A glutamate exposed on a helix of the bacterial flagellar protein FliJ made a distinctive landmark for a nanobody (VHH): in the starting model, a tyrosine, an arginine, a lysine and an aspartate of the binder all gathered around it. The rest of the helical site mixed charged and polar side chains with small hydrophobic patches. All structures and binding effects described here were computed, and none was measured in an experiment.

FliJ target sequence: MKKLKKFDLLQVKEKLKMQESISDLNAVEADSQKCQLIQNELEQLLDEYNSKVEEIAVNSFISDRHLMHKMLDQKEVMLNRLEFLENEKQAIIRQVANSKVKSDIYQRKQTELKREIKSELLKKNEDSSAKLKPNR

Starting nanobody sequence: QVQLQESGGGLVQPGGSLRLSCTASESLSRLHGVGWYRQISGKERELVARIYIYSGIIDYSDSVKGRFTITRDNTKNTVYLQMNSLKRGDTAVYYCNAKVFRGGELNDIWGQGTQVTVSS

Predicted structure:
């Protein structure tokens, strides 16, 4: 009885940890999607700039060189952030996996304990029946 | 290490309102998420509300949806929990929690807690 309640509480605790870790993962995925969209927009703008420079050589786009440098810096910042977010994602996935393993262990121990309790109850009922009519 | 300072708890009548504040010792932008848990006497600590700093996603427990609102002020490194339509069942110690990535792990930082009591 007391051990069965202990395993129930431990399993609920691991379920709550998993639910929280899934919420953390969703937040990281959302931030990664934002970063990927910004990265895609920067790549598109850089491609448009390079196409314009290749097409036109007469008019000065030297003032745009400063803007191109800023876009390349921003692109590098986004790439570094995407790498960081991937590392966060993998850490959270490990936390989910660990909680799942613990939950499975607690469930197996709970099932084993329920079988032991059932077996002891059946044994007690047999012993009680035998004592009721020991030598007739 | 990130430190959290809670304030705003107290005694209030049913139907009343309180606002909790949690101030971080570092910029909120360095945190993954900031939120509030509560511990009702005799029960396990449970999530009340959380805001994820980068995504802006907000999670509320079902028991507080529509009554509690979490907000932030990045200039003050502070997260607020506005608690409206308070019920006797909201009586608990409320803990601020921050999640931070350090050393490749998502770690929890806890405040000391502030008592909220809903009683006539």
């Amino acid at each position: 009885m007391k051990k069965l309640k202990k395993f129930d509480l431990l399993q609920v605790k691991e379920k709550l940890k998993m639910q929280e870790s899934i919420s953390d993962l969703n937040a990281v995925e959302a931030d990664s999607q934002k970063c990927q969209l910004i990265q895609n927009e920067l790549e598109q703008l850089l491609d448009e700039y390079n196409s314009k420079v290749e097409e036109i050589a007469v008019n000065s786009f030297i003032s745009d060189r400063h803007l191109m440098h800023k876009m390349l810096d921003q692109k590098e910042v986004m790439l570094n952030r995407l790498e960081f977010l991937e590392n966060e994602k993998q850490a959270i996935i490990r936390q989910v996996a660990n909680s799942k393993v613990k939950s499975d262990i607690y469930q197996r121990k709970q099932t084993e304990l329920k079988r032991e309790i059932k077996s002891e109850l059946l044994k007690k009922n047999e012993d009680s029946s035998a004592k009721l009519k020991p030598n007739r | 290490q990130v430190q959290l300072q809670e304030s705003g708890g107290g005694l209030v009548q049913p139907g009343g309102s309180l606002r909790l504040s949690c101030t971080a010792s570092e910029s909120l932008s360095r945190l993954h998420g900031v939120g509030w848990y509560r511990q009702i006497s005799g029960k396990e600590r449970e999530l009340v509300a959380r805001i994820y700093i980068y995504s802006g996603i907000i999670d509320y427990s079902d028991s507080v949806k529509g009554r509690f609102t979490i907000t932030r002020d990045n200039t003050k490194n502070t997260v607020y929990l506005q608690m409206n339509s308070l019920k006797r069942g909201d009586t608990a110690v409320y803990y601020c929690n921050a999640k931070v990535f350090r050393g490749g792990e998502l770690n929890d930082i806890w405040g000391q807690g502030t008592q909220v009591t809903v009683s006539s």

Residues were numbered sequentially along each chain, without an antibody numbering scheme.

## Trial 1: R30S/Y54S

The binder's Arg30, in CDR1, had no lasting contact with FliJ, while Tyr54, in CDR2, rested against the target's Asp31 and Arg81. Changing both to serine was predicted to boost binding, and the double mutant became the running best.

Ser30 also lacked a partner, but Ser54 hydrogen-bonded to Asp31 and Arg81. A small hydroxyl group may have suited this charged pair better than a bulky ring, although neither mutation was tested alone.

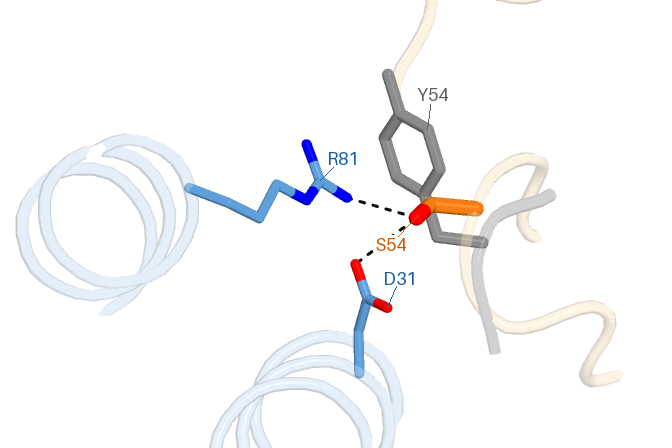
Y54S beside FliJ Asp31 and Arg81, with the old side chain in gray, the new one in orange and target residues in blue. Throughout, dashed lines are the polar contacts of just the one model drawn; the text goes by what most predictions agree on, which may be fewer bonds.

## Trial 2: D108Q

Asp108 in the binder's CDR3 held its negative charge close to that of the target's Glu20. With glutamine in its place, predicted affinity rose, and the mutation was carried forward.

Gln108 made no steady contact itself, but the binder's Tyr37 now lay against Glu20, and its Ser55 gained a backbone hydrogen bond to FliJ Asp31. Relief of charge repulsion was the likely benefit.

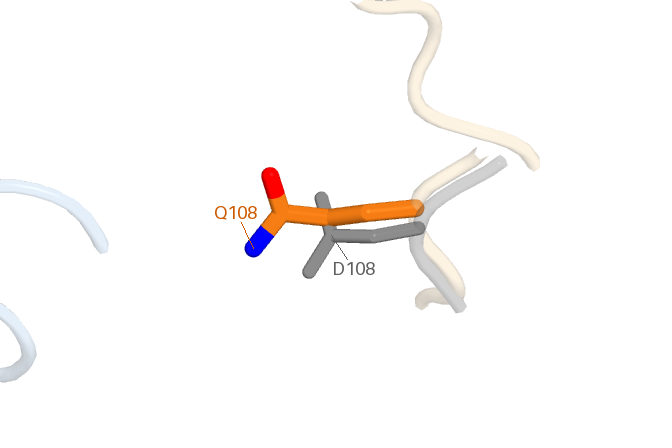
D108Q, with no target residue near enough to be drawn.

## Trial 3: R50Y/S54E

Two CDR2 residues changed together: Arg50, which formed a salt bridge with the target's Glu20, and Ser54, which hydrogen-bonded to its Asp31 and Arg81. Predicted affinity stayed about level, so the running best was retained.

Tyr50 did not engage FliJ, while Glu54 formed a salt bridge with Arg81 at the price of approaching the like-charged Asp31. The binder's His32 and Gln108 gained hydrogen bonds to FliJ Asp24 and Glu20, respectively, as several other contacts lapsed. Gains and losses may have cancelled.

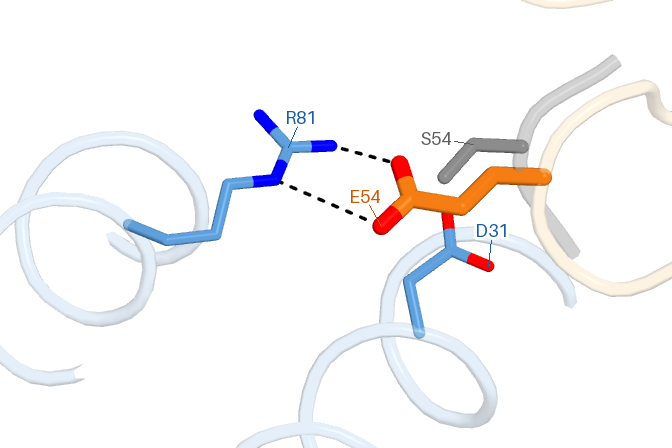
S54E with the target's Asp31 and Arg81.

## Trial 4: F101M

Phe101 in CDR3 laid its ring against the target's Glu88 and Ile92. The methionine variant was predicted to bind worse than the running best.

Met101 kept Glu88 and reached FliJ Phe84 and Ala91, but lost Ile92. A flexible chain probably covered this patch less well than a broad, rigid ring.

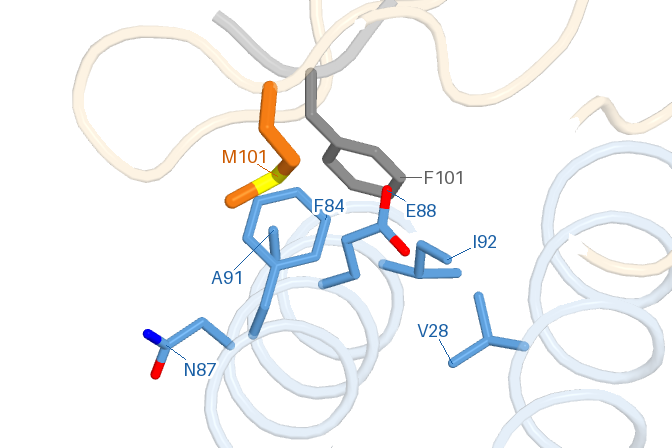
F101M among FliJ residues including Phe84, Glu88, Ala91 and Ile92.

## Trial 5: R50F

Phenylalanine replaced the binder's Arg50, the salt-bridge partner of FliJ Glu20. The predicted effect was negative.

Phe50 found no stable contact, and the binder's Tyr52 lost its hydrogen bond to the backbone of FliJ Asp24. An uncharged ring could not pair with the glutamate, and here, unlike in trial 3, there was no second mutation that might compensate.

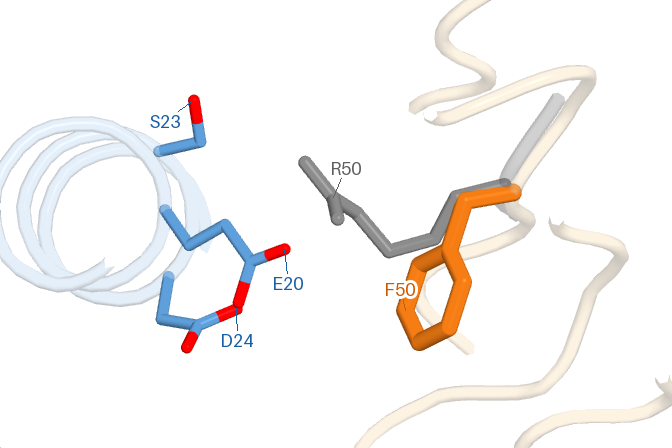
R50F near the target's Glu20, Ser23 and Asp24.

## Trial 6: Y52F

Tyr52 in CDR2 lay across the target's Ser23, Asp24 and Ala27, hydrogen-bonding to both the side chain and the backbone of Asp24. Removing its hydroxyl group was predicted to diminish binding greatly.

Phe52 retained only the contact with Ala27. Because the two side chains differ by a single oxygen, the result suggested that the polar tip held this ring against the helix.

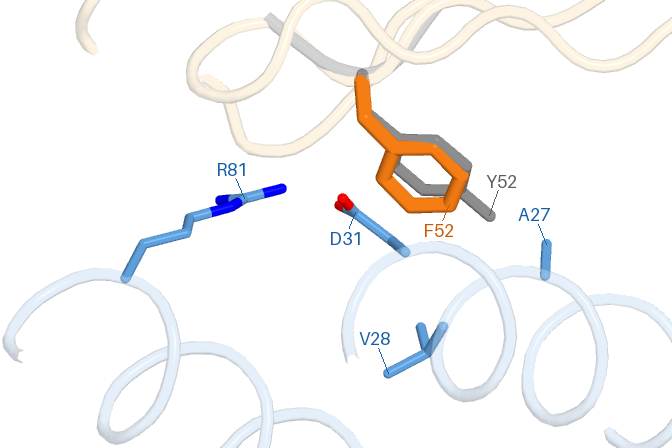
Y52F, with the old binder laid onto the new pose, near FliJ Ala27, Val28, Asp31 and Arg81.

## Trial 7: S54K

The binder's Ser54, hydrogen-bonded to FliJ Asp31 and Arg81, became lysine. The predicted effect was roughly neutral, and serine stayed.

Lys54 lost both bonds and brought a positive charge near Arg81, while the binder's His32 gained a hydrogen bond to the backbone of FliJ Asp24. The serine's bonds were apparently dispensable, or their loss was offset.

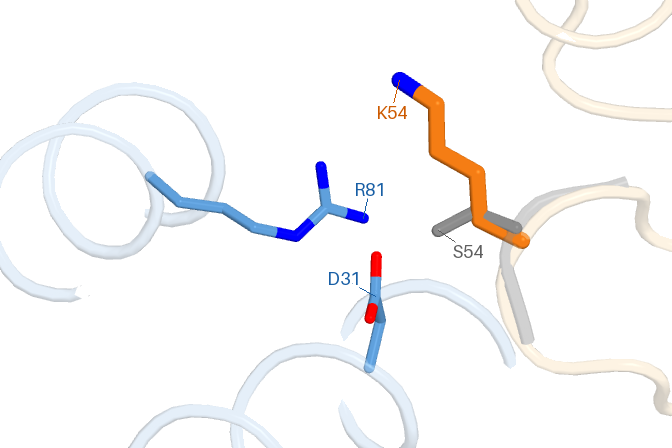
S54K beside the target's Asp31 and Arg81.

## Trial 8: S54A/F101L

Alanine replaced Ser54, the binder's link to FliJ Asp31 and Arg81, and leucine replaced Phe101, which covered FliJ Glu88 and Ile92. Predicted affinity fell far below that of the running best.

The nanobody could not be placed reliably on the target, so no new contacts could be assigned. Losing a hydroxyl and an aromatic ring together may have weakened both loops' hold, but their shares could not be separated.

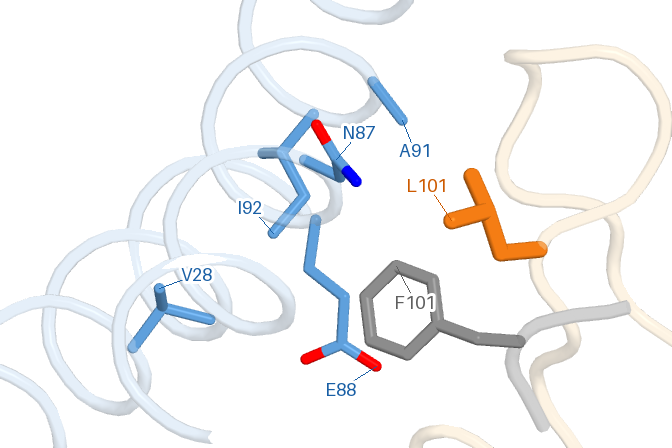
F101L with FliJ Val28, Asn87, Glu88, Ala91 and Ile92.

## Trial 9: L106I

Leu106 in CDR3 touched the target's Asp24 and Ile92 and made a backbone hydrogen bond to its Gln95. Substituting the isomer isoleucine was predicted to diminish binding.

Ile106 kept Ile92 and Gln95 but no longer reached Asp24, and the binder's Phe101 slipped off Ile92. New contacts elsewhere did not make up for this. Branching nearer the backbone probably gave a poorer fit.

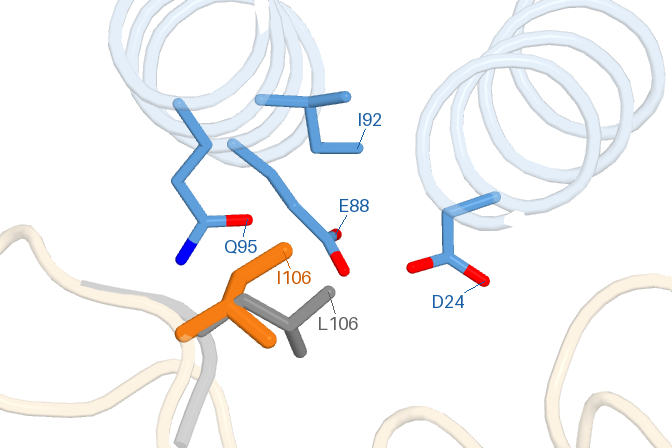
L106I among the target's Asp24, Glu88, Ile92 and Gln95.

## Trial 10: L106Q

The same leucine, lying between FliJ Asp24 and Ile92, was next changed to glutamine. This variant was predicted to bind much worse.

No dependable binding geometry emerged, leaving the explanation to general chemistry. A polar amide is costly to strip of water and was probably a poor neighbour for Ile92.

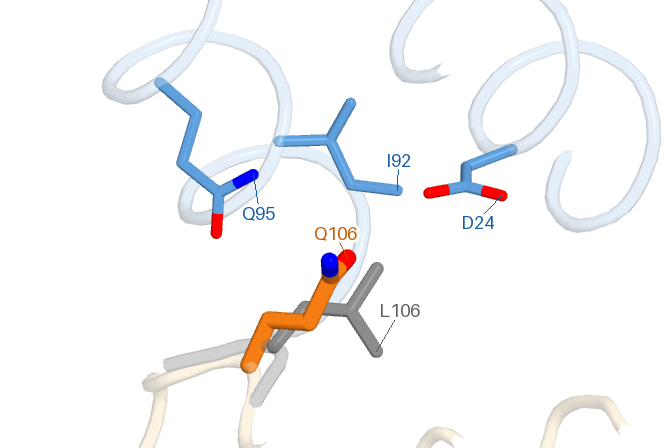
L106Q with FliJ Asp24, Ile92 and Gln95.

## Trial 11: R50H

Histidine took the place of the binder's Arg50, which paired with the target's Glu20. Predicted affinity fell sharply.

His50 made no persistent contact, and the binder's Tyr37 no longer rested against Glu20, although its Gln108 gained a hydrogen bond there. Histidine is shorter than arginine and mostly neutral, so it likely lacked both reach and charge.

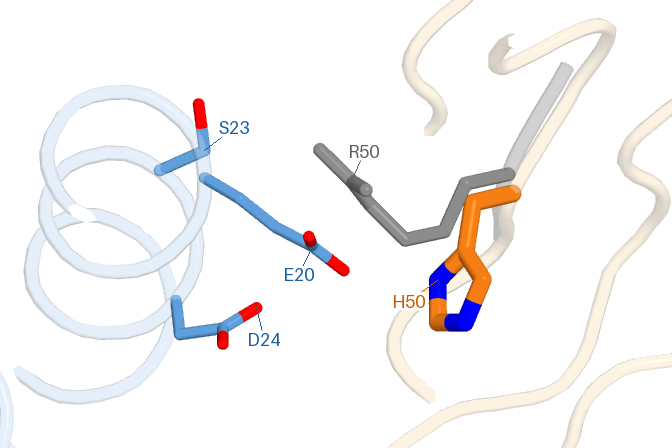
R50H near FliJ Glu20, Ser23 and Asp24.

## Trial 12: R50N

The arginine bridging to FliJ Glu20 was then exchanged for asparagine. The predicted effect was strongly negative.

Asn50 did not hold on to the target, and the binder's Leu106 lost contact with FliJ Ile92. Its Gln108 again hydrogen-bonded to Glu20, suggesting that this neutral bond alone could not replace the salt bridge.

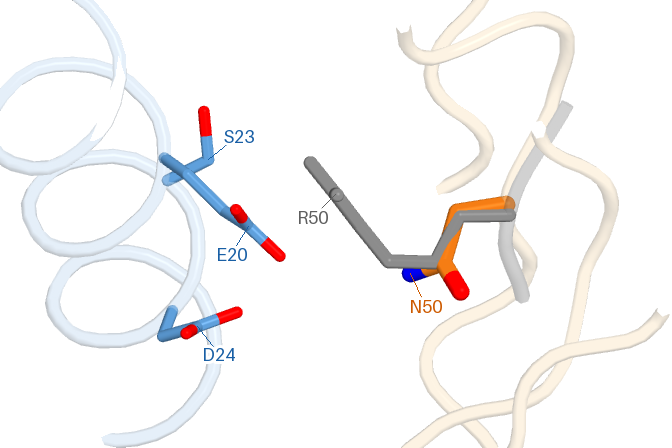
R50N near the target's Glu20, Ser23 and Asp24.

## Trial 13: H32F

His32 in CDR1 only grazed the target's Asp24, Ala27 and Val28. The phenylalanine variant was predicted to bind better and became the running best.

Phe32 settled against all three residues. Ala27 and Val28 offered a small nonpolar surface, which the larger, more hydrophobic ring probably covered more fully.

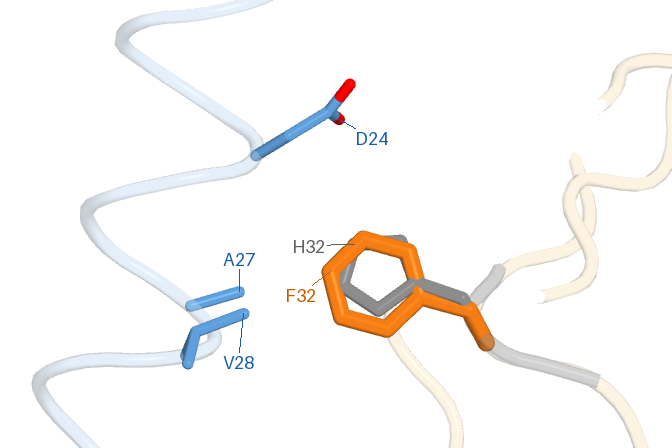
H32F with FliJ Asp24, Ala27 and Val28.

## Trial 14: Y52N

In the new running best, Tyr52 lay against FliJ Asp24 and Ala27 and hydrogen-bonded to the Asp24 side chain and the backbones of Ser23 and Asp24. When it became asparagine, predicted affinity fell.

Asn52 touched only Ala27, and the binder's Phe32 shifted from Ala27 toward FliJ Glu88 and Ile92. Although polar, asparagine was presumably too short to reproduce the tyrosine's bonds.

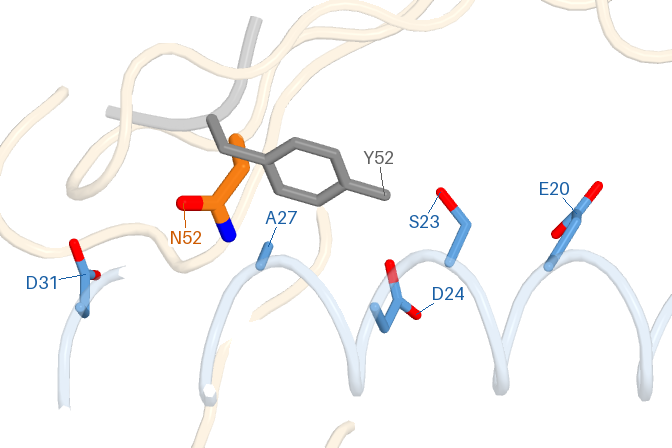
Y52N with the target's Glu20, Ser23, Asp24, Ala27 and Asp31.

## Trial 15: Y52H

Histidine was tried in place of the same tyrosine, with its contacts to FliJ Ser23, Asp24 and Ala27. Predicted binding was essentially unchanged, and the running best kept Tyr52.

His52 touched only Ala27, and the surrounding changes matched those seen with asparagine, so the contacts did not explain the different outcomes. A ring bearing a polar group may have mattered more than any particular hydrogen bond.

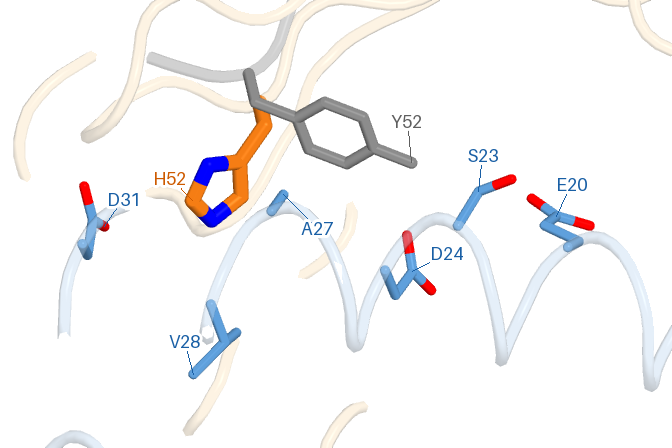
Y52H among FliJ residues including Ser23, Asp24, Ala27 and Val28.

## Trial 16: Y52I/S55N

In CDR2, isoleucine replaced Tyr52, which was bonded to FliJ Ser23 and Asp24, and asparagine replaced Ser55, whose backbone bonded to FliJ Asp31. Together they were predicted to diminish binding severely.

Ile52 kept only Ala27, which Asn55 merely brushed, and the binder's Phe32 and Ile57 both lost that alanine. Its Arg50 left FliJ Glu20 for Ser23 and Asp24. The result fitted a preference for a polar ring at position 52, though S55N may have contributed.

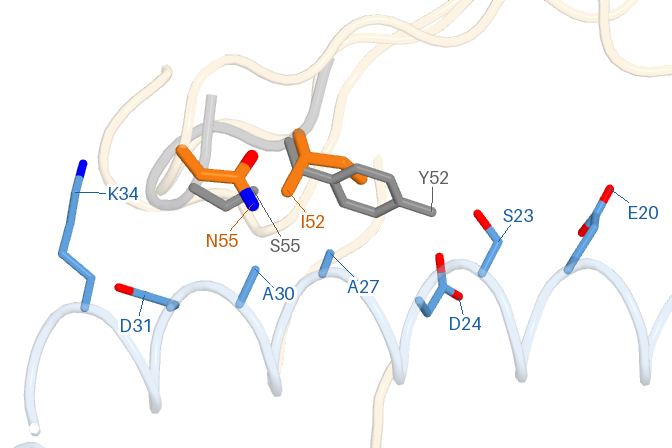
Y52I/S55N with target residues including Glu20, Ser23, Asp24, Ala27 and Asp31.

## The resulting design

The best design overall came from trial 13. It carried R30S/H32F/Y54S/D108Q and was predicted to bind far better than the starting nanobody, with moderate confidence in the modelled interface.

Final nanobody sequence: QVQLQESGGGLVQPGGSLRLSCTASESLSSLFGVGWYRQISGKERELVARIYISSGIIDYSDSVKGRFTITRDNTKNTVYLQMNSLKRGDTAVYYCNAKVFRGGELNQIWGQGTQVTVSS

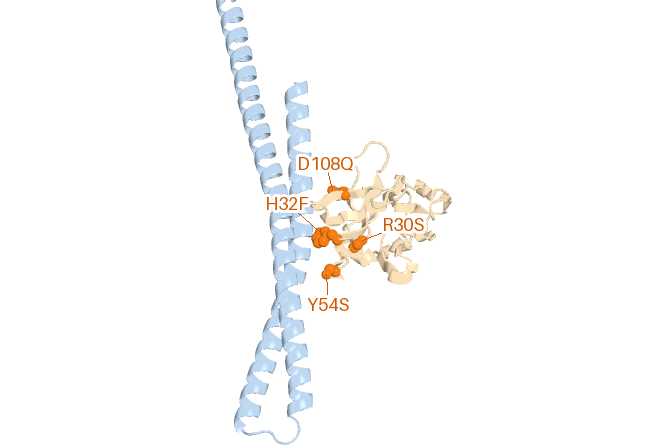
The whole final complex, with FliJ in pale blue, the nanobody in pale orange and side chains that differ from the start as orange spheres.

The predictions favored a binder that complemented the target's acidic Glu20 and Asp24. On the binder, that meant positive charge from Arg50 and Lys99, a hydrogen bond from the framework's Tyr37, and a neutral residue at position 108, although Tyr37 and Lys99 were never varied. Position 52 did best with a polar aromatic side chain, either tyrosine or histidine.

Around this polar centre, the models preferred well-fitted hydrophobic groups: Phe32 over FliJ Ala27 and Val28, Phe101 against FliJ Glu88 and Ile92, and leucine at binder position 106. Position 54 was served by serine but tolerated lysine. The predictions argued against placing an acid beside Glu20, replacing Arg50 on its own, putting a nonpolar or short side chain at 52, trading the ring at 101 for a flexible chain, or altering the branching or polarity of Leu106.